Reading a nanobody interface with a BlaI-family regulator

The target is a BlaI/MecI/CopY family transcriptional regulator from Lactobacillales, possibly a single domain of it: MSAEESTKKAQDILSLYNILKEKVIPNLNSVSGIQFLDFIFSAPIFKAEQVSENLKISKRTTYTLLNKLIDKGYLSTDNAQRNKTYYCPQLLSIVQ

The starting binder is a 121-residue nanobody: QVQLVESGGGLVQAGGSLRLSCAASGFTSNDYTGHWYRQAPGKEREWVAAISSEGGTTHYADSVKGRFTISRDNAKNTVYLQMNSLKPEDTAVYYCNVQKTESEEYTYSYWGQGTQVTVSA

Predicted starting complex, target first:
Amino acid sequence: MSAEESTKKAQDILSLYNILKEKVIPNLNSVSGIQFLDFIFSAPIFKAEQVSENLKISKRTTYTLLNKLIDKGYLSTDNAQRNKTYYCPQLLSIVQ
Amino acid sequence: QVQLVESGGGLVQAGGSLRLSCAASGFTSNDYTGHWYRQAPGKEREWVAAISSEGGTTHYADSVKGRFTISRDNAKNTVYLQMNSLKPEDTAVYYCNVQKTESEEYTYSYWGQGTQVTVSA
């Protein structure tokens, strides 16, 4: 990967982050929204347990945040019955 | 039973257009997100576009921005992908994916069987 490609990817990641911060996080109605956003960008493929442990929030609050982002199309899952993997397709499309 | 049926694929020349449809049945409501993915032979499946349950928020992979438009008609339980300015690189099987939250802890993902899109030079 060239330095120019890495710079563009970093710019695209920052742009996506700012969109989510400004347009989505306020609508989550959660004091943990910014922490949640930061977590997604640090671990774009993750488990619900990682969110609850890293943000120090309940499982109920965790699933509420995850499901709100899924409803808006920002997160997807792997359709596992147990221990689902969550991911952000927009972020992965930039870094892949 | 939830069932997704894609249609609208086919053979088209570069620069042409196709409209894909994904008819969703078995849902009691339209509170699901819609997605399109594609997979070319020998490659990993890639995400193409997403649309929120109410239709007001859309997202696109960079490779298709400006050329593809995802939409939905909730009265018909159908998700669409309008594909314009098609390129040979868009050749793939296109899959509809729908995600619905059934409970606090469970979100289910459903997939169609796919429709072939072939773009010739």
């Amino acid at each position: 990967m060239s330095a120019e490609e890495s710079t563009k990817k970093a710019q695209d990641i920052l742009s996506l982050y700012n969109i989510l911060k400004e347009k989505v996080i306020p609508n989550l109605n959660s004091v943990s929204g910014i922490q949640f956003l930061d977590f997604i960008f640090s671990a774009p493929i993750f488990k619900a347990e990682q969110v609850s442990e890293n943000l120090k929030i309940s499982k109920r609050t965790t699933y509420t945040l995850l499901n709100k982002l899924i409803d808006k199309g920002y997160l997807s899952t792997d359709n596992a019955q147990r221990n689902k993997t969550y991911y952000c397709p927009q972020l992965l499309s930039i870094v892949q | 039973q939830v069932q997704l049926v894609e249609s609208g694929g086919g053979l088209v020349q570069a620069g042409g257009s196709l409209r894909l449809s994904c008819a969703a049945s078995g849902f009691t409501s339209n509170d699901y997100t819609g997605h399109w993915y594609r997979q070319a032979p020998g490659k990993e499946r890639e995400w193409v576009a997403a649309i929120s349950s109410e239709g007001g928020t859309t997202h696109y992979a960079d490779s298709v921005k400006g050329r593809f438009t995802i939409s939905r008609d909730n009265a018909k339980n159908t998700v669409y992908l309008q594909m314009n300015s098609l390129k040979p690189e868009d050749t793939a099987v296109y899959y509809c994916n729908v995600q619905k939250t059934e409970s606090e802890e469970y979100t289910y993902s459903y997939w169609g069987q796919g429709t072939q899109v072939t773009v010739s030079a």

The site includes a target helix bearing R60, Y63, N67, I70, D71 and K72, the loop from G73 to N79, and nearby K84, Y87, P89 and Q90. The nanobody meets it with its three CDR loops and some framework. Numbering runs sequentially along each chain, without an antibody scheme.

All structures and binding effects here come from computation, and none has been measured. Each variant is built on and compared with the reference, meaning the best design so far. Replacements are always in the binder.

What does S52T + H59Y + E105L do to the starting design?

Prediction: It ranks worse. In the reference, CDR2's S52 lies against target K72, H59 hydrogen-bonds to target Q90 and the K72 backbone, and CDR3's E105 rests on target Y63. The variant cannot be placed reliably, so its contacts offer no explanation.

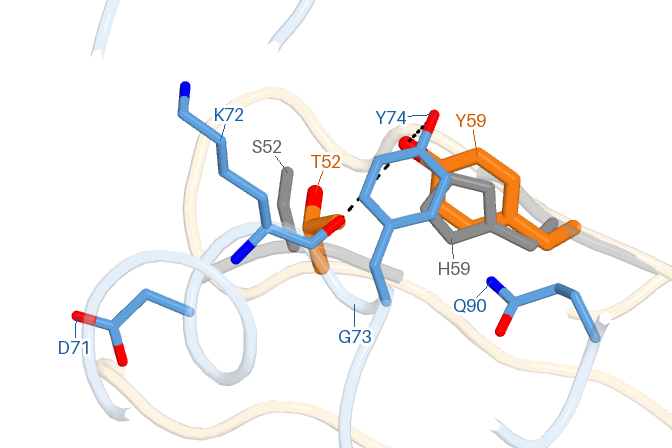
H59Y and S52T near target D71, K72, G73, Y74 and Q90, with old side chains gray, new ones orange and target residues blue. These views use one predicted model apiece and draw its polar contacts as dashes; the text follows the consensus of the predictions, so the two can differ.

How does T33L + T57L + S109I fare, with one replacement in each CDR?

Prediction: It is expected to bind much worse. Binder T33 sits against target D71, while T57 and S109 only graze the site. All three trade a hydroxyl for greasy bulk, which may suit these partly polar surroundings poorly, but no dependable pose confirms that.

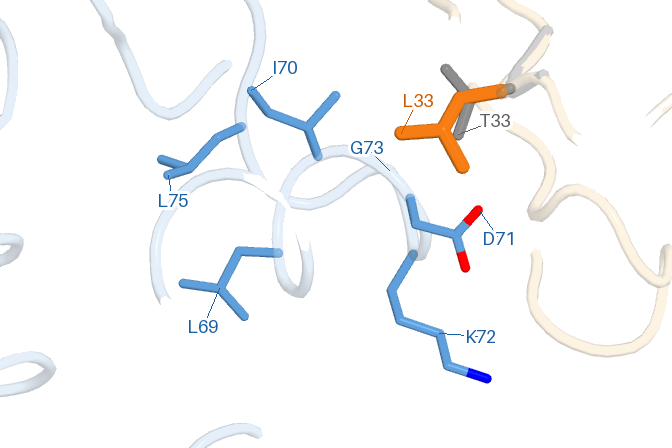
T33L overlaid on the reference pose, beside target I70, D71, K72 and G73.

What about T101I + Y106I + T107K, all in CDR3?

Prediction: This variant is inferior by the score, and its placement is uncertain. Binder T101 and T107 both meet target N67, and T107 also bonds through its backbone to target K84. A lysine there might repel K84, though nothing isolates that effect.

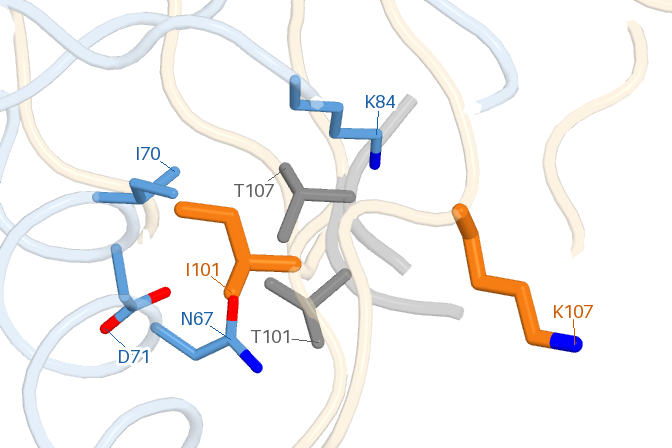
T107K and T101I overlaid on the reference pose, with target N67, I70, D71 and K84.

Does T33K + T107D + S109Q change the picture?

Prediction: The combination is predicted to be severely damaging. On paper, the lysine could pair with target D71 and the aspartate with target K84, yet no trustworthy complex emerges. Burying charges where threonines touched the target may cost more than pairing returns.

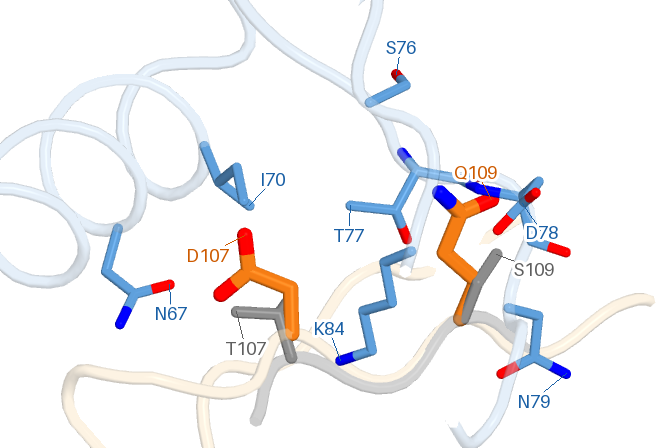
T107D and S109Q overlaid on the reference pose, near target N67, I70, T77, N79 and K84.

What follows from A50L + T101A + S109H?

Prediction: The variant ranks worse. It enlarges two marginal contacts, binder A50 by target G73 and S109 by target T77 and N79, while trimming the side chain that meets target N67. With the pose unresolved, the cause stays open.

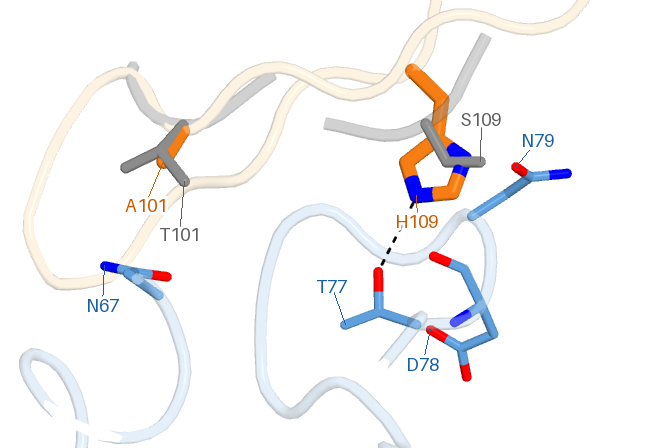
S109H and T101A with target N67, T77, D78 and N79.

What does S52T do alone?

Prediction: It is predicted to diminish binding, and the binder again lacks a reliable placement. Threonine keeps serine's hydroxyl and adds just a methyl branch, so the space against target K72 appears tight. This replacement could account for some of the first variant's decline.

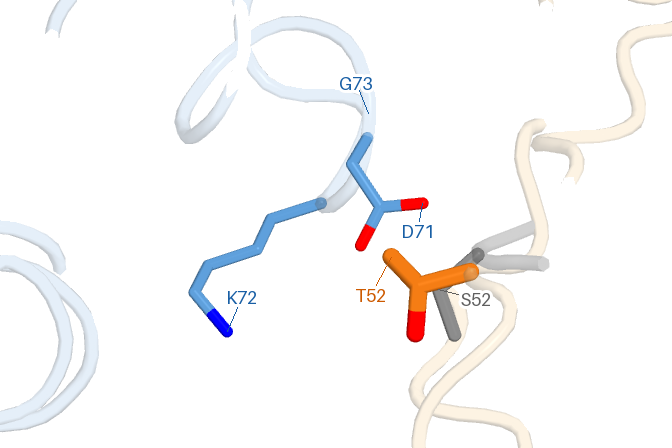
S52T beside target D71, K72 and G73.

And S52W + T101Q + E105R?

Prediction: The result is inferior by the score. Tryptophan is far bulkier than the serine by target K72, and arginine reverses a CDR3 charge near target Y63. Crowding at binder position 52 is plausible, but the complex is too uncertain to assign blame.

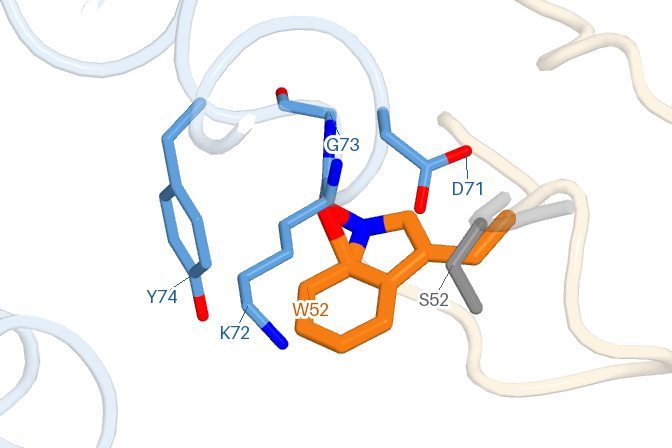
S52W with target D71, K72, G73 and Y74.

How does T33S + T101V + Y106R compare?

Prediction: It is predicted to bind much better and becomes the reference. Binder S33 stays against target D71 and gains a hydrogen bond to the I70 backbone. V101 keeps the contact with target N67 and adds I70, a natural partner for a nonpolar side chain. R106 finds no lasting partner, where tyrosine had brushed target K84.

Elsewhere, binder H35 settles against target G73, and S109 bonds to the target's T77 backbone. The three replacements arrive together, so this comparison cannot divide the credit.

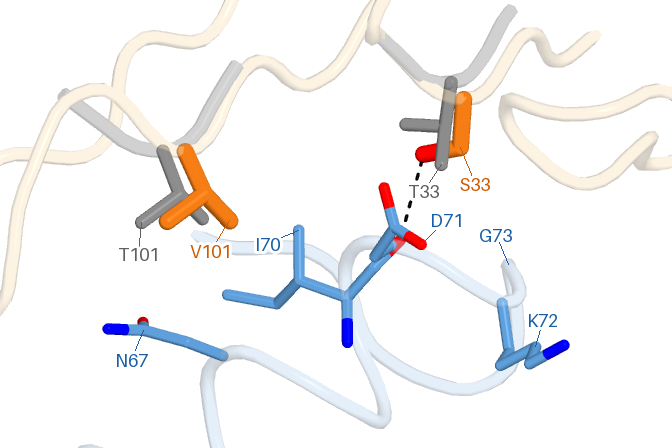
T33S and T101V among target N67, I70, D71, K72 and G73.

What happens with S52A?

Prediction: Alanine is predicted to be advantageous and is carried forward. It retains the contact with target K72, while binder S109 gains one with target D78. Alongside the threonine result, this suggests that position 52 needs a small side chain and has little use for a hydroxyl.

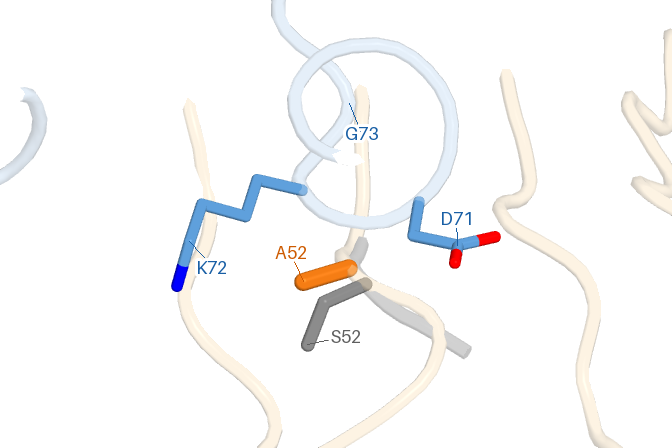
S52A next to target D71, K72 and G73.

What is the effect of H35F in CDR1?

Prediction: It ranks far worse. Histidine lies against target G73 and hydrogen-bonds to target S76. Phenylalanine keeps G73 and reaches target P89 but cannot make that bond. Binder S33 also loses contact with target D71, although framework Y37 gains a bond to target Y87. The larger, nonpolar ring probably fits this polar spot poorly.

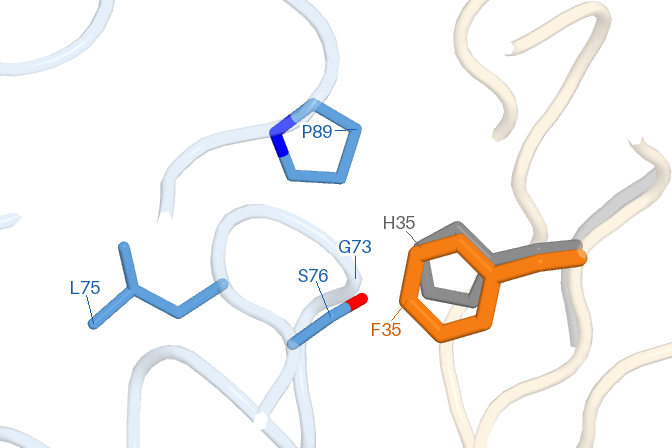
H35F with target G73, L75, S76 and P89.

Where does S53P + T107S + Y108F land?

Prediction: It is expected to bind worse. Binder S53 hydrogen-bonds to the target's D71 backbone, whereas proline, with neither an amide hydrogen nor a hydroxyl, hardly reaches D71. S107 keeps the backbone bond to target K84 but gives up N67, I70 and T77. F108 merely skims target N79. Binder S33, H35 and A52 lose contacts too, so the cost may be spread widely.

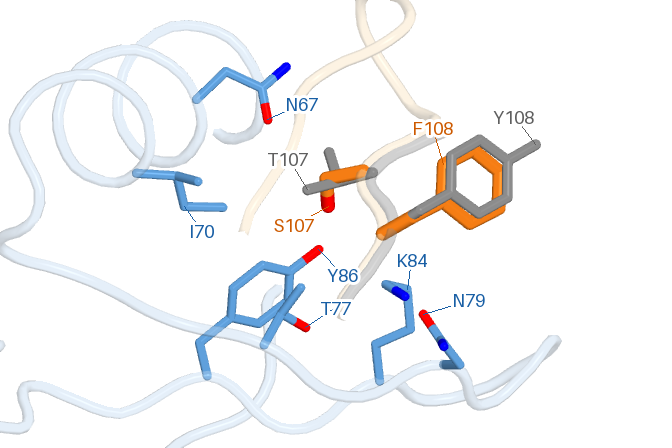
T107S and Y108F near target N67, I70, T77, N79 and K84.

What does S33D do?

Prediction: It is predicted to diminish binding sharply, and no credible pose remains. Serine bonds to the target's I70 backbone and touches D71. Aspartate would put a negative charge beside that acidic residue, making repulsion a likely cause.

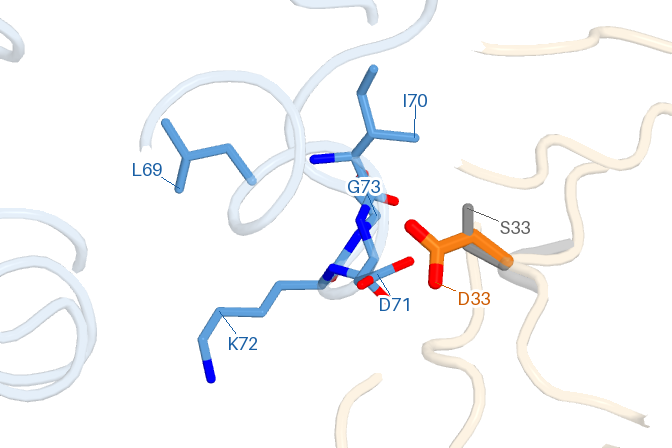
S33D overlaid on the reference pose, by target I70, D71, K72 and G73.

How about H59I in CDR2?

Prediction: Isoleucine ranks worse. It touches target Y74 and Q90 but forfeits histidine's contact with G73 and its hydrogen bond to the K72 backbone. Binder T57 gains target Y74, while H35 loses its bond to target S76. Extra nonpolar contact apparently does not make up for histidine's polar fit.

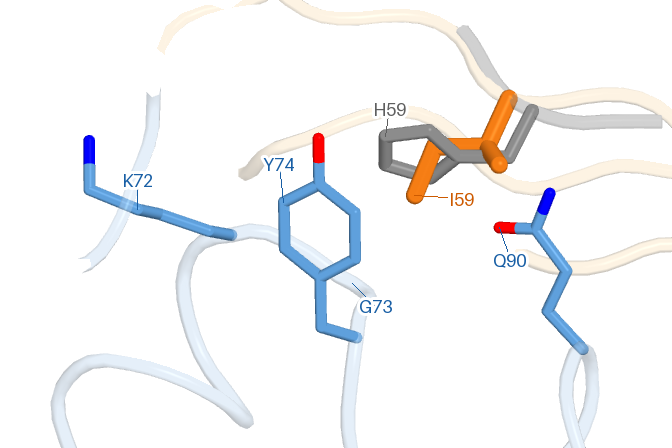
H59I with target K72, G73, Y74 and Q90.

What comes of G55D + T107V + S109D?

Prediction: The variant is predicted to boost binding and takes over as the reference. V107 drops threonine's hydrogen bond to target N67 but keeps contact with I70 and T77 and the backbone bond to K84, suggesting that branched shape matters more than the hydroxyl.

Binder D109 lies against target T77 and D78 and keeps its backbone bond to N79, though serine's bond to the T77 backbone is gone. Position 55 stays clear of the target before and after. These contacts do not clearly explain the gain, and no replacement is tested alone.

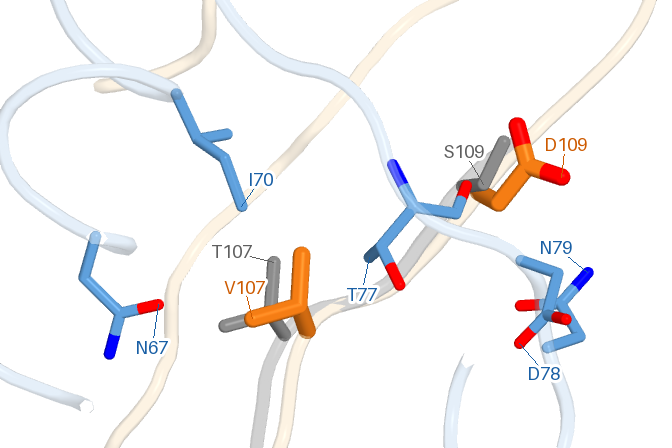
T107V and S109D with target N67, I70, T77, D78 and N79.

What difference does S33A make?

Prediction: It is predicted to be tolerated, ranking about level, and the reference keeps serine. Alanine only grazes target I70, D71 and G73, and the bond to the I70 backbone disappears. So do the bonds from binder H35 to target S76 and from E105 to target Y63. None seems essential here, which hints that H35F suffers from more than a missing hydrogen bond.

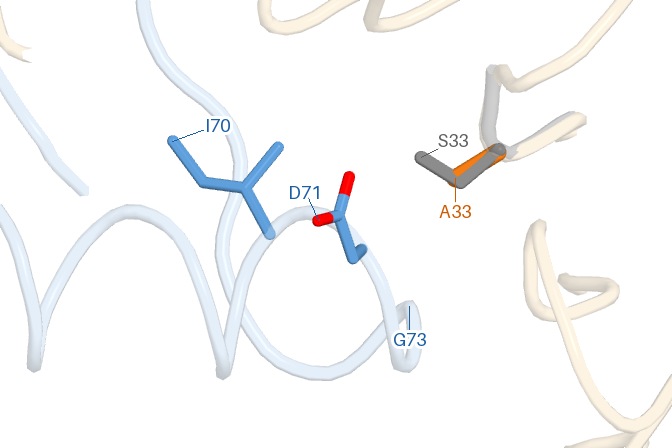
S33A near target I70, D71 and G73.

How does CDR3 respond to N97M + E104T + Y108P?

Prediction: The variant ranks much worse and cannot be positioned with confidence. Binder E104 forms a salt bridge with target R60 and rests on Y63, and threonine cannot supply that charge. N97 and Y108 have little or no target contact, but methionine or proline could reshape the loop, so the salt bridge is only one candidate.

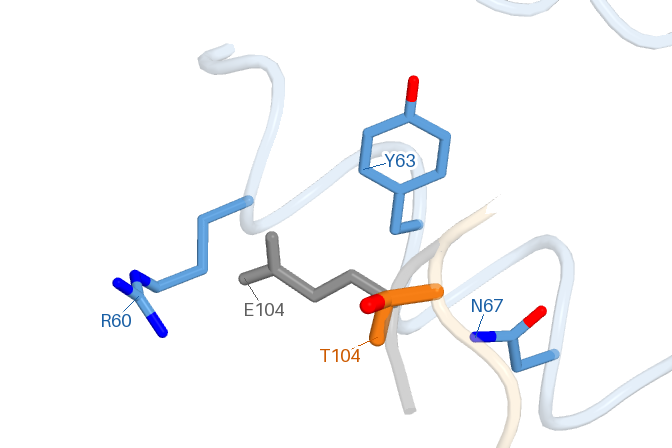
E104T overlaid on the reference pose, with target R60, Y63 and N67.

What does S33T, a return to the starting residue, do?

Prediction: The ranking is essentially unchanged, and serine stays. Threonine makes the same bond to the target's I70 backbone. Binder S53 and E54 gain contacts with target D71, while H35 loses target G73 and E105 its bond to target Y63. This suggests that T33S contributed little to the earlier large gain.

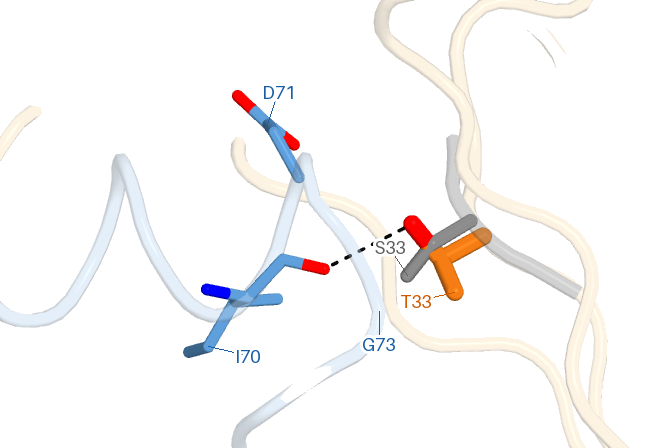
S33T beside target I70, D71 and G73.

And what of V101A?

Prediction: Alanine is predicted to bind worse. It still touches target N67 but no longer reaches I70. Binder Q99 also loses I70, and D109 loses target T77. Valine thus appears to support a small cluster of CDR3 contacts around I70.

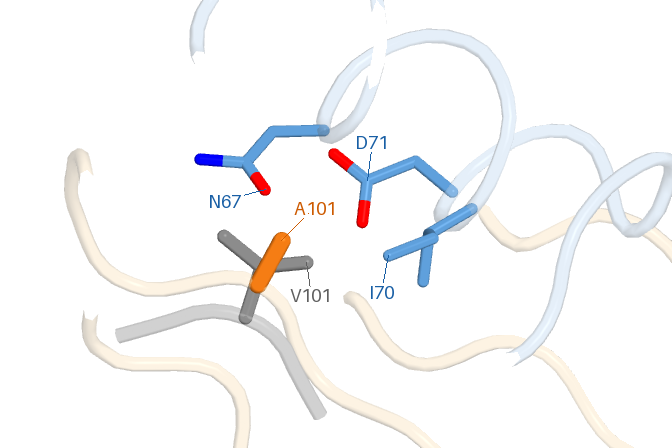
V101A with target N67, I70 and D71.

The best design overall carries T33S + S52A + G55D + T101V + Y106R + T107V + S109D. It ranks far better than the start, and its modelled interface is confident.

Its sequence is: QVQLVESGGGLVQAGGSLRLSCAASGFTSNDYSGHWYRQAPGKEREWVAAIASEDGTTHYADSVKGRFTISRDNAKNTVYLQMNSLKPEDTAVYYCNVQKVESEERVYDYWGQGTQVTVSA

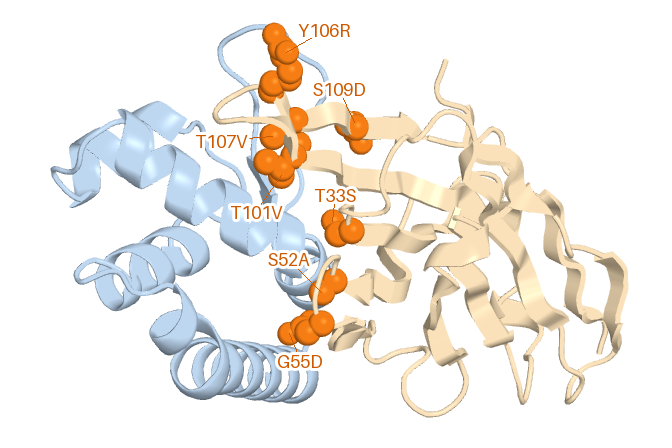
The final complex, with the target pale blue, the binder pale orange and side chains that differ from the start as orange spheres.

For this target, the predictions favor compact nonpolar side chains around its I70: valine at binder position 101 and, with less direct evidence, at 107. Alanine at 101 seems too short, while isoleucine and glutamine appear only in combinations that rank worse. Against the target's D71 to G73 stretch, they favor alanine at binder position 52 and a small, uncharged residue at 33, where serine, threonine and alanine rank alike.

They also favor keeping binder histidines 35 and 59, whose polar rings meet target G73, S76 and the K72 backbone. The modelled interface further rests on binder S53 bonding to target D71, E104 pairing with target R60, framework W47 lying against target P89 and Q90, and CDR3 backbone bonds to target N67, N79 and K84, though none of these is tested alone.

The clearest things to avoid are a negative charge at binder position 33, added bulk at 52, and nonpolar substitutes such as phenylalanine at 35 or isoleucine at 59. Prolines at 53 or 108 and charges at 107 also warrant caution, although that evidence comes only from combined replacements.